# Fitting a nanobody to an antibiotic biosynthesis monooxygenase

The chemical problem at this site is that greasy side chains, charged groups and exposed backbone lie close together, across two helices, a strand and the loop leading into it. A binder has to cover the hydrocarbon without stranding polar groups that would otherwise be solvated. The target is an antibiotic biosynthesis monooxygenase from Actinomycetota, and the binder is a 119-residue nanobody.

Target sequence: MSLVVVAHIRAKEGQEAALEEALSALVLASHDEEGCIAYALHRNVEDPRDFSTVEQWASPEAIGAHFETDHLQAVLARAEELLDGAPDIRTYAAIPVGGEKGAL

Starting nanobody: QVQLQESGGGLVQSGGSLRLSCAASRNISSFLIMGWYRQAPGNQRELVASIFINGSPLYVDSVKGRFTISRDIAENTVYLQMNSLNPEDTAVYYCKGLLWLPKRVPSYWGKGTQVTVSS

Predicted structure:
Amino acid sequence: MSLVVVAHIRAKEGQEAALEEALSALVLASHDEEGCIAYALHRNVEDPRDFSTVEQWASPEAIGAHFETDHLQAVLARAEELLDGAPDIRTYAAIPVGGEKGAL
Amino acid sequence: QVQLQESGGGLVQSGGSLRLSCAASRNISSFLIMGWYRQAPGNQRELVASIFINGSPLYVDSVKGRFTISRDIAENTVYLQMNSLNPEDTAVYYCKGLLWLPKRVPSYWGKGTQVTVSS
Repeated sequence: MSLVVVAHIRAKEGQEAALEEALSALVLASHDEEGCIAYALHRNVEDPRDFSTVEQWASPEAIGAHFETDHLQAVLARAEELLDGAPDIRTYAAIPVGGEKGAL
Repeated sequence: QVQLQESGGGLVQSGGSLRLSCAASRNISSFLIMGWYRQAPGNQRELVASIFINGSPLYVDSVKGRFTISRDIAENTVYLQMNSLNPEDTAVYYCKGLLWLPKRVPSYWGKGTQVTVSS
């Protein structure tokens, strides 16, 4: 059963561009993970400090492994520089409706 | 140094229940993820369930519907309620926490607690 993760990540004031760059690199590296079905980065249209990821994973084990990867840990190692507090991370079971358009 | 201390393991009959506890020496609202892993003899340690900083849970398929992860922030404790146990659940259960610190996010493991399910 596929799982969806929605994360919200807030940049420290003045670090918006640096965080976007770091998260973009994280996204690219995450696409190479075996259990990663989708991993997409977004910025709030009204608040440049507010980013989100919408992710789809093949299994709970894939999500667990993701948090142990060097590319994720590299972003977390820069949390003091880049982030305003801890990310908000929520997990969802996919409810596939309407074929391709209902898929993430 | 952060300490995670598991308790609640033991011997139980098939179909029975146990509740595992993981007491943390730091405020558990500071952990990005806390969770339970298990290791049966001859196997690698495997994920069982996790709970994210905002309370959102994650379960592997083999325990979904039977196990519930929860936490009590006031008691700095994460729980694993294990119902409908079967012999395949026999393992040492470990608590793991990924701690949110200003400059790094280190992980910590407890020492484990044995769960044995007899037929």

Every structure and binding effect here is computed, not measured. Numbering runs sequentially along each chain, with no antibody scheme. Each step makes one substitution in the baseline, meaning the best design so far.

## CDR2 and the target's strand

Step 1 is Ser56 to Lys in the binder's CDR2. The serine rests against the target's Arg90 and hydrogen bonds to Thr91, including its backbone. Following this substitution, the binder is predicted to bind far less tightly. Lysine finds no stable contact, binder Asn54 pulls away from target Asp88 and Arg90, and binder Pro57 loses its backbone hydrogen bond to Thr91. A long, positive side chain beside an arginine probably unsettles the loop.

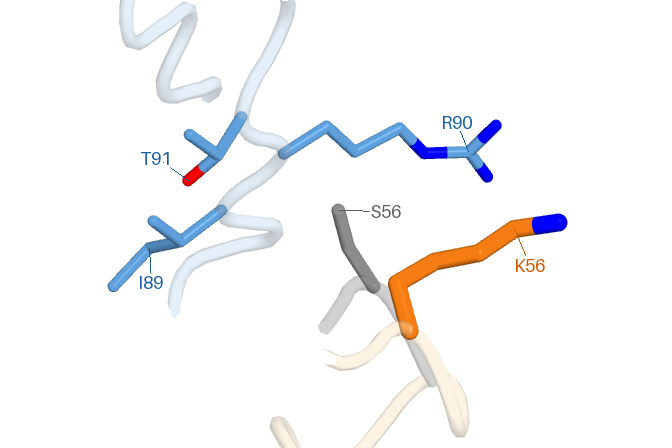
Ser56 to Lys, with the old side chain in gray, the new one in orange, and target Ile89, Arg90 and Thr91 in blue. Here and below, any dashes link polar atoms that lie close in one sampled model; the description keeps to bonds found in a majority of the models.

Step 2 is Asn54 to Ser, also in CDR2. The asparagine touches target Asp88 and Arg90 and hydrogen bonds to the Ile89 backbone. Versus the baseline, this variant binds better in the model and is carried forward. Serine keeps the hydrogen bond and the Arg90 contact but no longer reaches Asp88. It may simply make the same bond with less bulk.

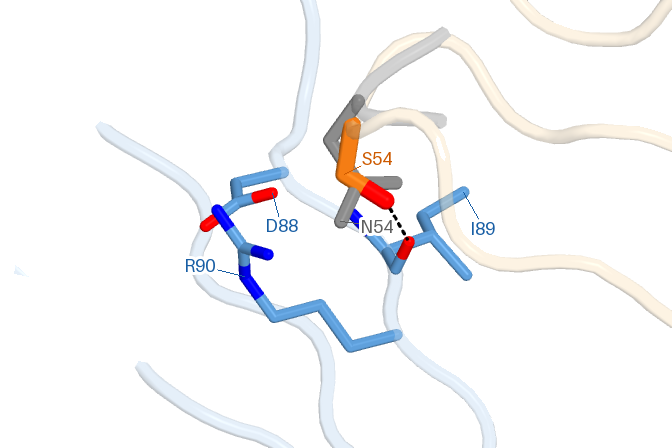
Asn54 to Ser beside target Asp88, Ile89 and Arg90.

Step 3 is Phe52 to Leu. This CDR2 ring spans the target's helical Phe67 and the strand residues Ile89 and Thr91. Swapped into the baseline, leucine severely impairs predicted binding. It still reaches Phe67 and Ile89 but trades Thr91 for Arg90, while binder Leu58 shifts from target Pro60 to Thr91. Binder Leu32 gains target Phe67 and Leu76, which apparently cannot make up for a broad aromatic face.

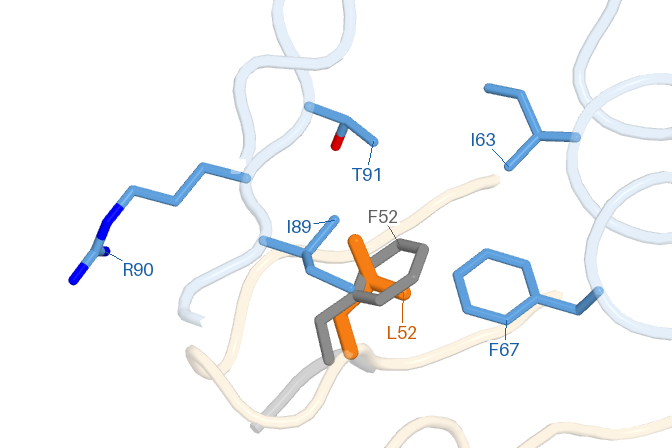
Phe52 to Leu among target Ile63, Phe67, Ile89, Arg90 and Thr91.

## CDR1 and CDR2 between helix and strand

Step 4 is Leu32 to Ile in CDR1, where the leucine leans on target Ile89. The resulting binder is expected to bind about as tightly as the baseline, so leucine stays. Isoleucine touches target Leu76, Pro87 and Ile89, and binder Trp100 gains contact with Leu76 and a hydrogen bond to its backbone. At target Glu80, binder Pro102 takes over the packing from Lys103. Either aliphatic shape seems acceptable, and extra contacts need not bring a gain.

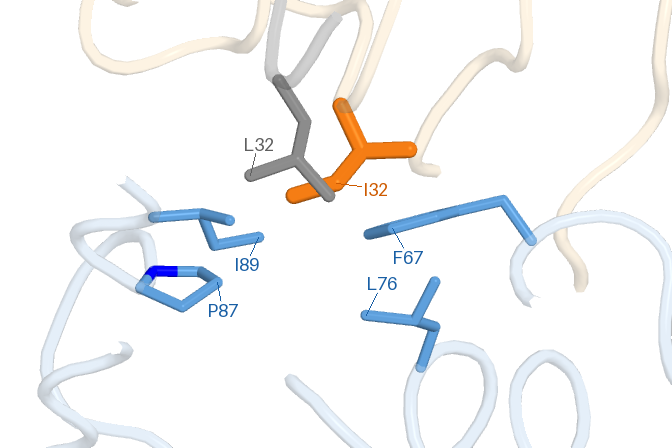
Leu32 to Ile near target Phe67, Leu76, Pro87 and Ile89.

Step 5 is Phe52 to Ile, again replacing the ring that lies against target Phe67, Ile89 and Thr91. Versus the baseline, it is predicted to bind far worse. The model gives no reliable arrangement of the complex, so there are no new contacts to read. Hydrophobicity alone looks insufficient here.

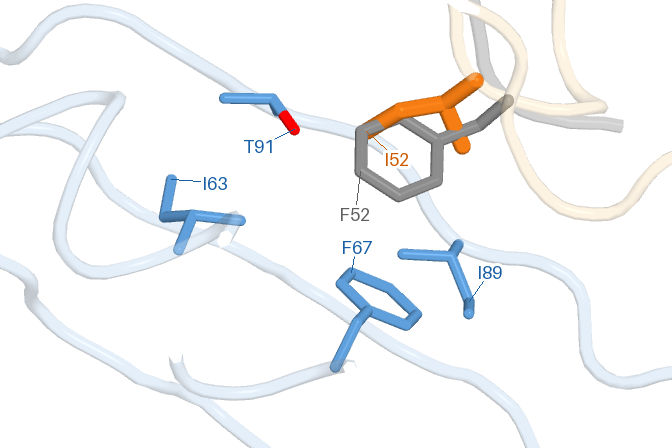
Phe52 to Ile, with target Ile63, Phe67, Ile89 and Thr91.

Step 6 is Leu32 to Pro, replacing the side chain that meets target Ile89. In the baseline, this change impairs modelled binding. Proline makes no lasting contact, binder Trp100 loses target Leu83 and Gly85, and binder Lys103 leaves target Glu80. New contacts from binder Ile53 to Ala86 and binder Val105 to Ala77 do not compensate. Proline probably lacks the reach of leucine or isoleucine, and may also distort CDR1.

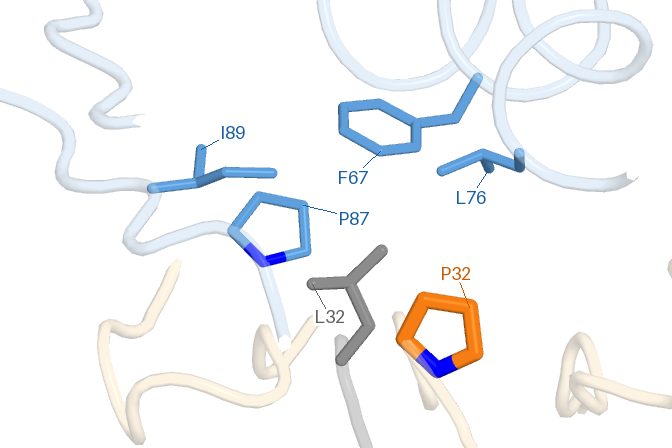
Leu32 to Pro near target Phe67, Leu76, Pro87 and Ile89.

Step 7 is Ser56 to Phe, where the serine sits against target Arg90 and bonds to the Thr91 backbone. Following the swap, predicted binding is much weaker. No trustworthy pose emerges. A ring has no hydroxyl to offer and is probably too large to sit this close to the strand.

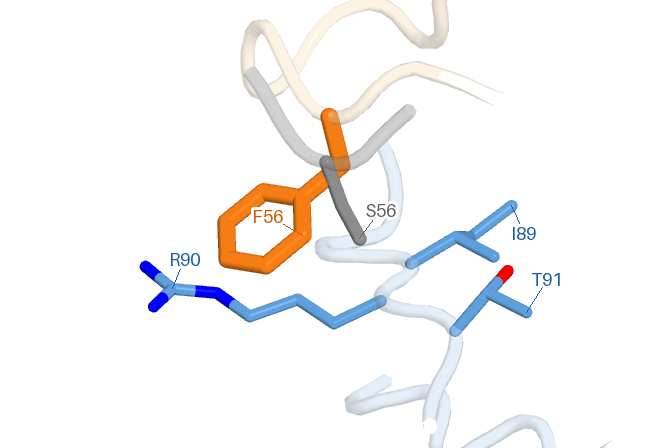
Ser56 to Phe beside target Ile89, Arg90 and Thr91.

Step 8 is Ile33 to Asn in CDR1, where the isoleucine touches target Phe67. Versus the baseline, the computed binding is worse. Asparagine holds no stable contact with the target, plausibly because a polar amide is a poor neighbor for that ring.

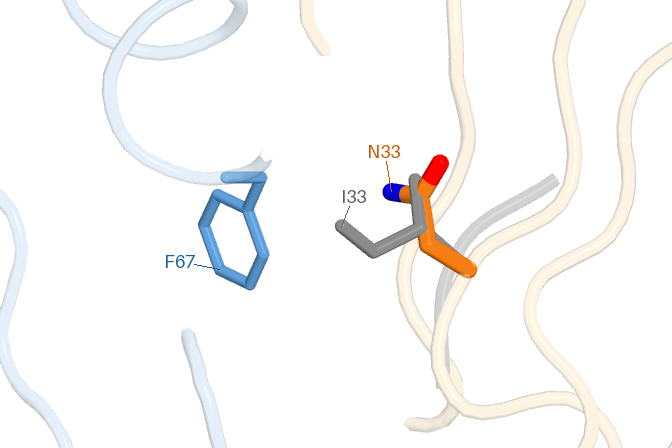
Ile33 to Asn next to target Phe67.

Step 9 is Phe52 to Pro, at the binder's contact with target Phe67, Ile89 and Thr91. Placed in the baseline, proline sharply impairs predicted binding. The complex cannot be modelled with confidence. Like leucine and isoleucine, proline lacks the aromatic surface, and it constrains the backbone as well.

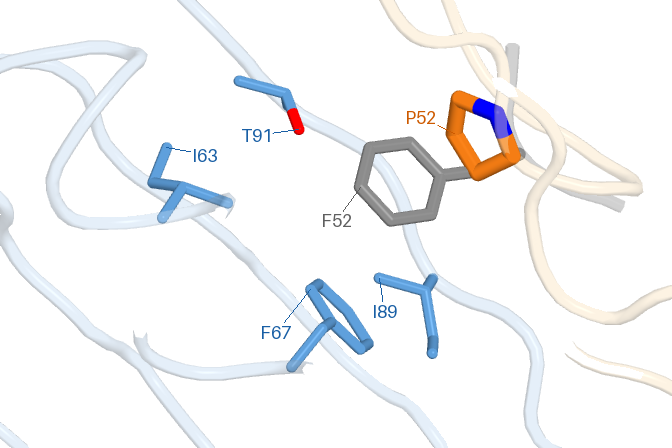
Phe52 to Pro, with target Ile63, Phe67, Ile89 and Thr91.

Step 10 is Ser56 to Leu, removing the serine that meets target Arg90 and the Thr91 backbone. This binder is expected to bind far less tightly. Once more there is no dependable pose. Leucine is smaller than phenylalanine, but its side chain likewise cannot hydrogen bond to the strand.

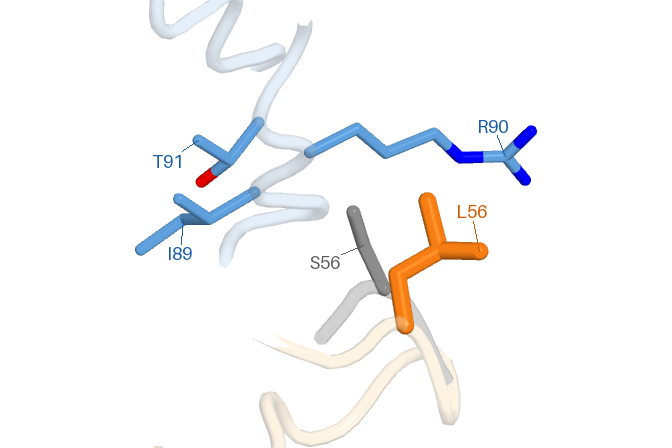
Ser56 to Leu beside target Ile89, Arg90 and Thr91.

## CDR3 along the helices, and CDR2 at the strand

Step 11 is Arg104 to Ser in CDR3, where the arginine has no persistent target contact. Versus the baseline, it is predicted to bind better and becomes the new baseline. Serine does not engage the target either, but the interface rearranges. Binder Leu32 gains target Phe67 and Leu76, and binder Leu98 gains Phe67. Meanwhile binder Ile33, Lys103 and Val105 release Phe67, Glu80 and Leu76, respectively. The effect looks indirect, perhaps letting the loops settle differently against the helices.

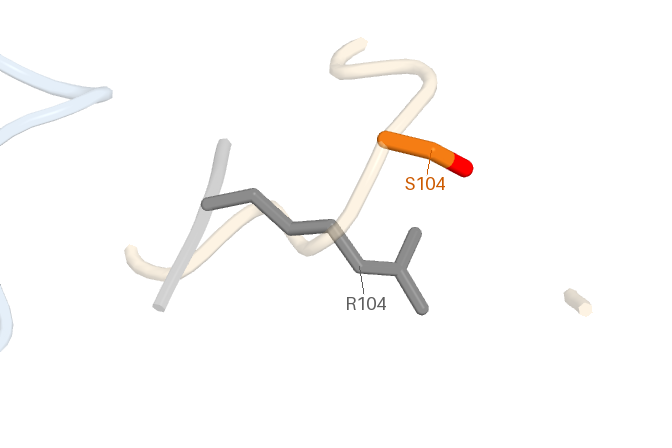
Arg104 to Ser, with the old binder laid onto the new pose and no target residue close enough to draw.

Step 12 is Pro102 to Ser, at a CDR3 proline that now rests on target Leu76. Swapped in, serine leaves modelled binding essentially unaltered and is not kept. It only grazes target Leu76 and Ala77, which suggests that the proline's packing contributes little.

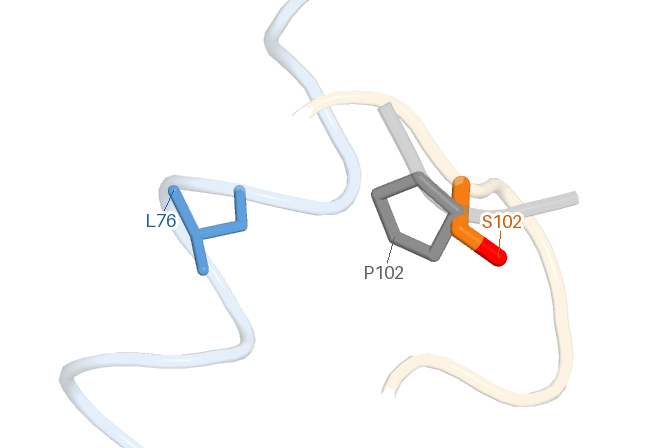
Pro102 to Ser near target Leu76.

Step 13 is Ser56 to Asp, back in CDR2, where serine contacts target Arg90 and hydrogen bonds to Thr91 and its backbone. Following this substitution, the binder is predicted to bind about as tightly, and serine stays. Aspartate preserves the Arg90 contact and the backbone bond. Elsewhere, binder Ile33 regains target Phe67, binder Leu98 reaches Gln73, and binder Trp100 loses Ala79. Since leucine is similar in size to aspartate, the position seems to need polarity as well as a short side chain.

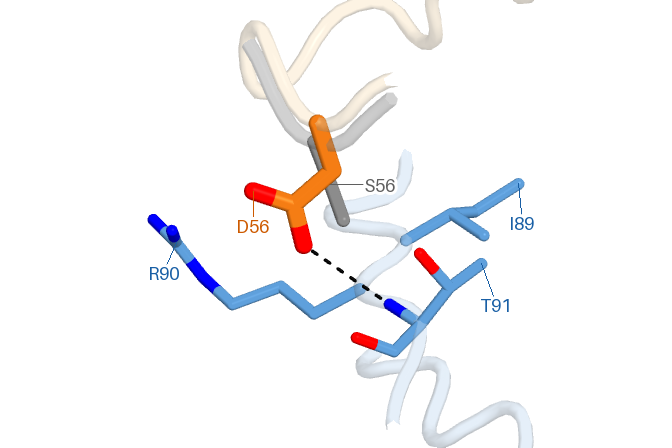
Ser56 to Asp beside target Ile89, Arg90 and Thr91.

Step 14 is Leu101 to Asp in CDR3, where leucine lies against target Ala79 and Glu80. Versus the baseline, it binds worse in the prediction. Aspartate makes no stable contact, binder Leu32 loses target Phe67 and Pro87, and binder Leu98 loses Phe67. Several starting contacts return, including binder Pro102's backbone hydrogen bond with Glu80. The likely cost is lost hydrophobic cover plus a negative charge near that glutamate.

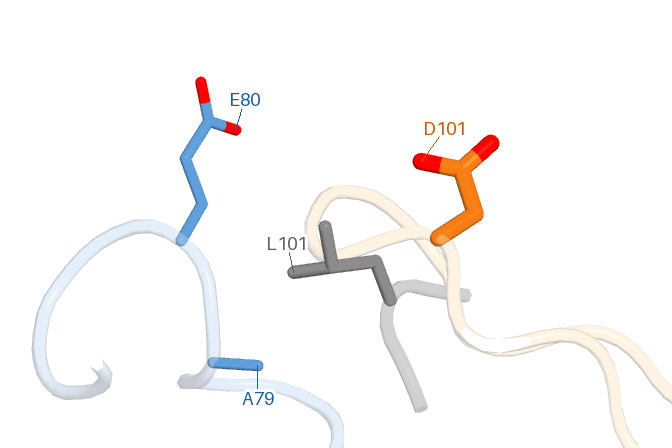
Leu101 to Asp near target Ala79 and Glu80.

Step 15 is Lys96 to Asn, at the CDR3 lysine that forms a salt bridge with target Glu68. Introduced into the baseline, it does not appreciably alter predicted binding, so lysine remains. Asparagine has no regular partner on the target, while binder Leu98 picks up Gln73. The salt bridge may be worth little more than the cost of desolvating its charges.

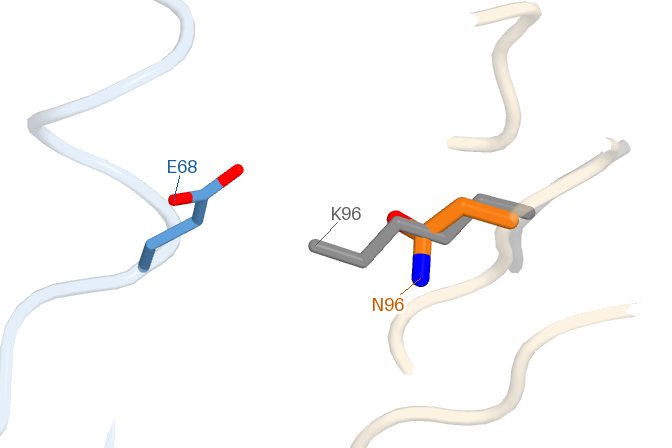
Lys96 to Asn near target Glu68.

Step 16 is Leu101 to Glu, again replacing the contact with target Ala79 and Glu80. This binder is expected to bind less tightly. Glutamate also fails to engage, and binder Leu98 loses target Leu76. Binder Ile33, Pro102 and Val105 recover their starting contacts, but the longer acid probably has the same problem as aspartate.

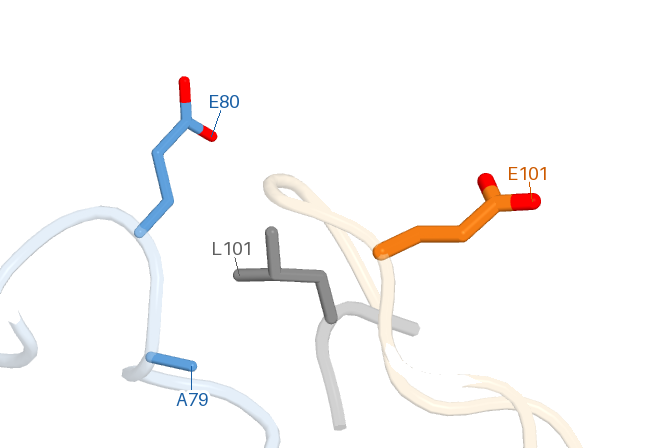
Leu101 to Glu near target Ala79 and Glu80.

## The whole interface

The best design carries Asn54 to Ser and Arg104 to Ser. It is predicted to bind far better than the starting nanobody, with a confidently modelled interface.

Final nanobody: QVQLQESGGGLVQSGGSLRLSCAASRNISSFLIMGWYRQAPGNQRELVASIFISGSPLYVDSVKGRFTISRDIAENTVYLQMNSLNPEDTAVYYCKGLLWLPKSVPSYWGKGTQVTVSS

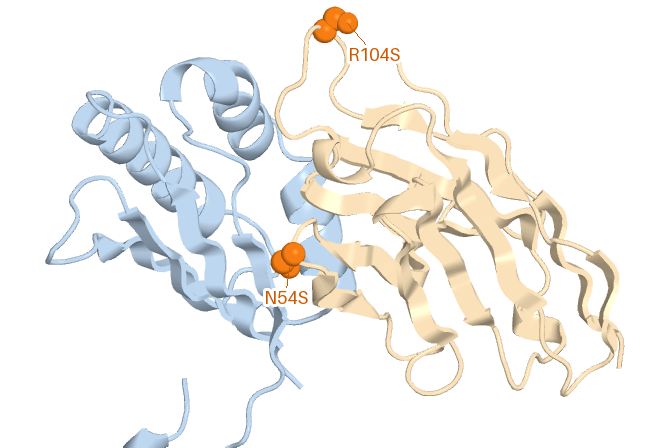
The final complex, with the target in pale blue, the binder in pale orange, and side chains that differ from the start as orange spheres.

Along the target's Ile89 to Thr91 strand, the predictions favor short, polar binder side chains that hydrogen bond to the backbone: serine at 54, and serine or aspartate at 56. Lysine and large hydrophobic residues at 56 are best avoided. Binder position 52 favors phenylalanine to span target Phe67 and the strand, and none of the aliphatic replacements tried can stand in for it.

Around target Phe67, Leu76 and Ala79, the models favor hydrophobic cover: leucine or isoleucine at binder 32, isoleucine over asparagine at 33, and leucine at 101. Binder Leu98 and Trp100 also line this surface, though neither is varied here. Avoid proline at 32 and acids at 101, beside target Glu80. The binder's Lys96 salt bridge and Pro102 ring appear optional, while position 104 favors serine over arginine even without touching the target.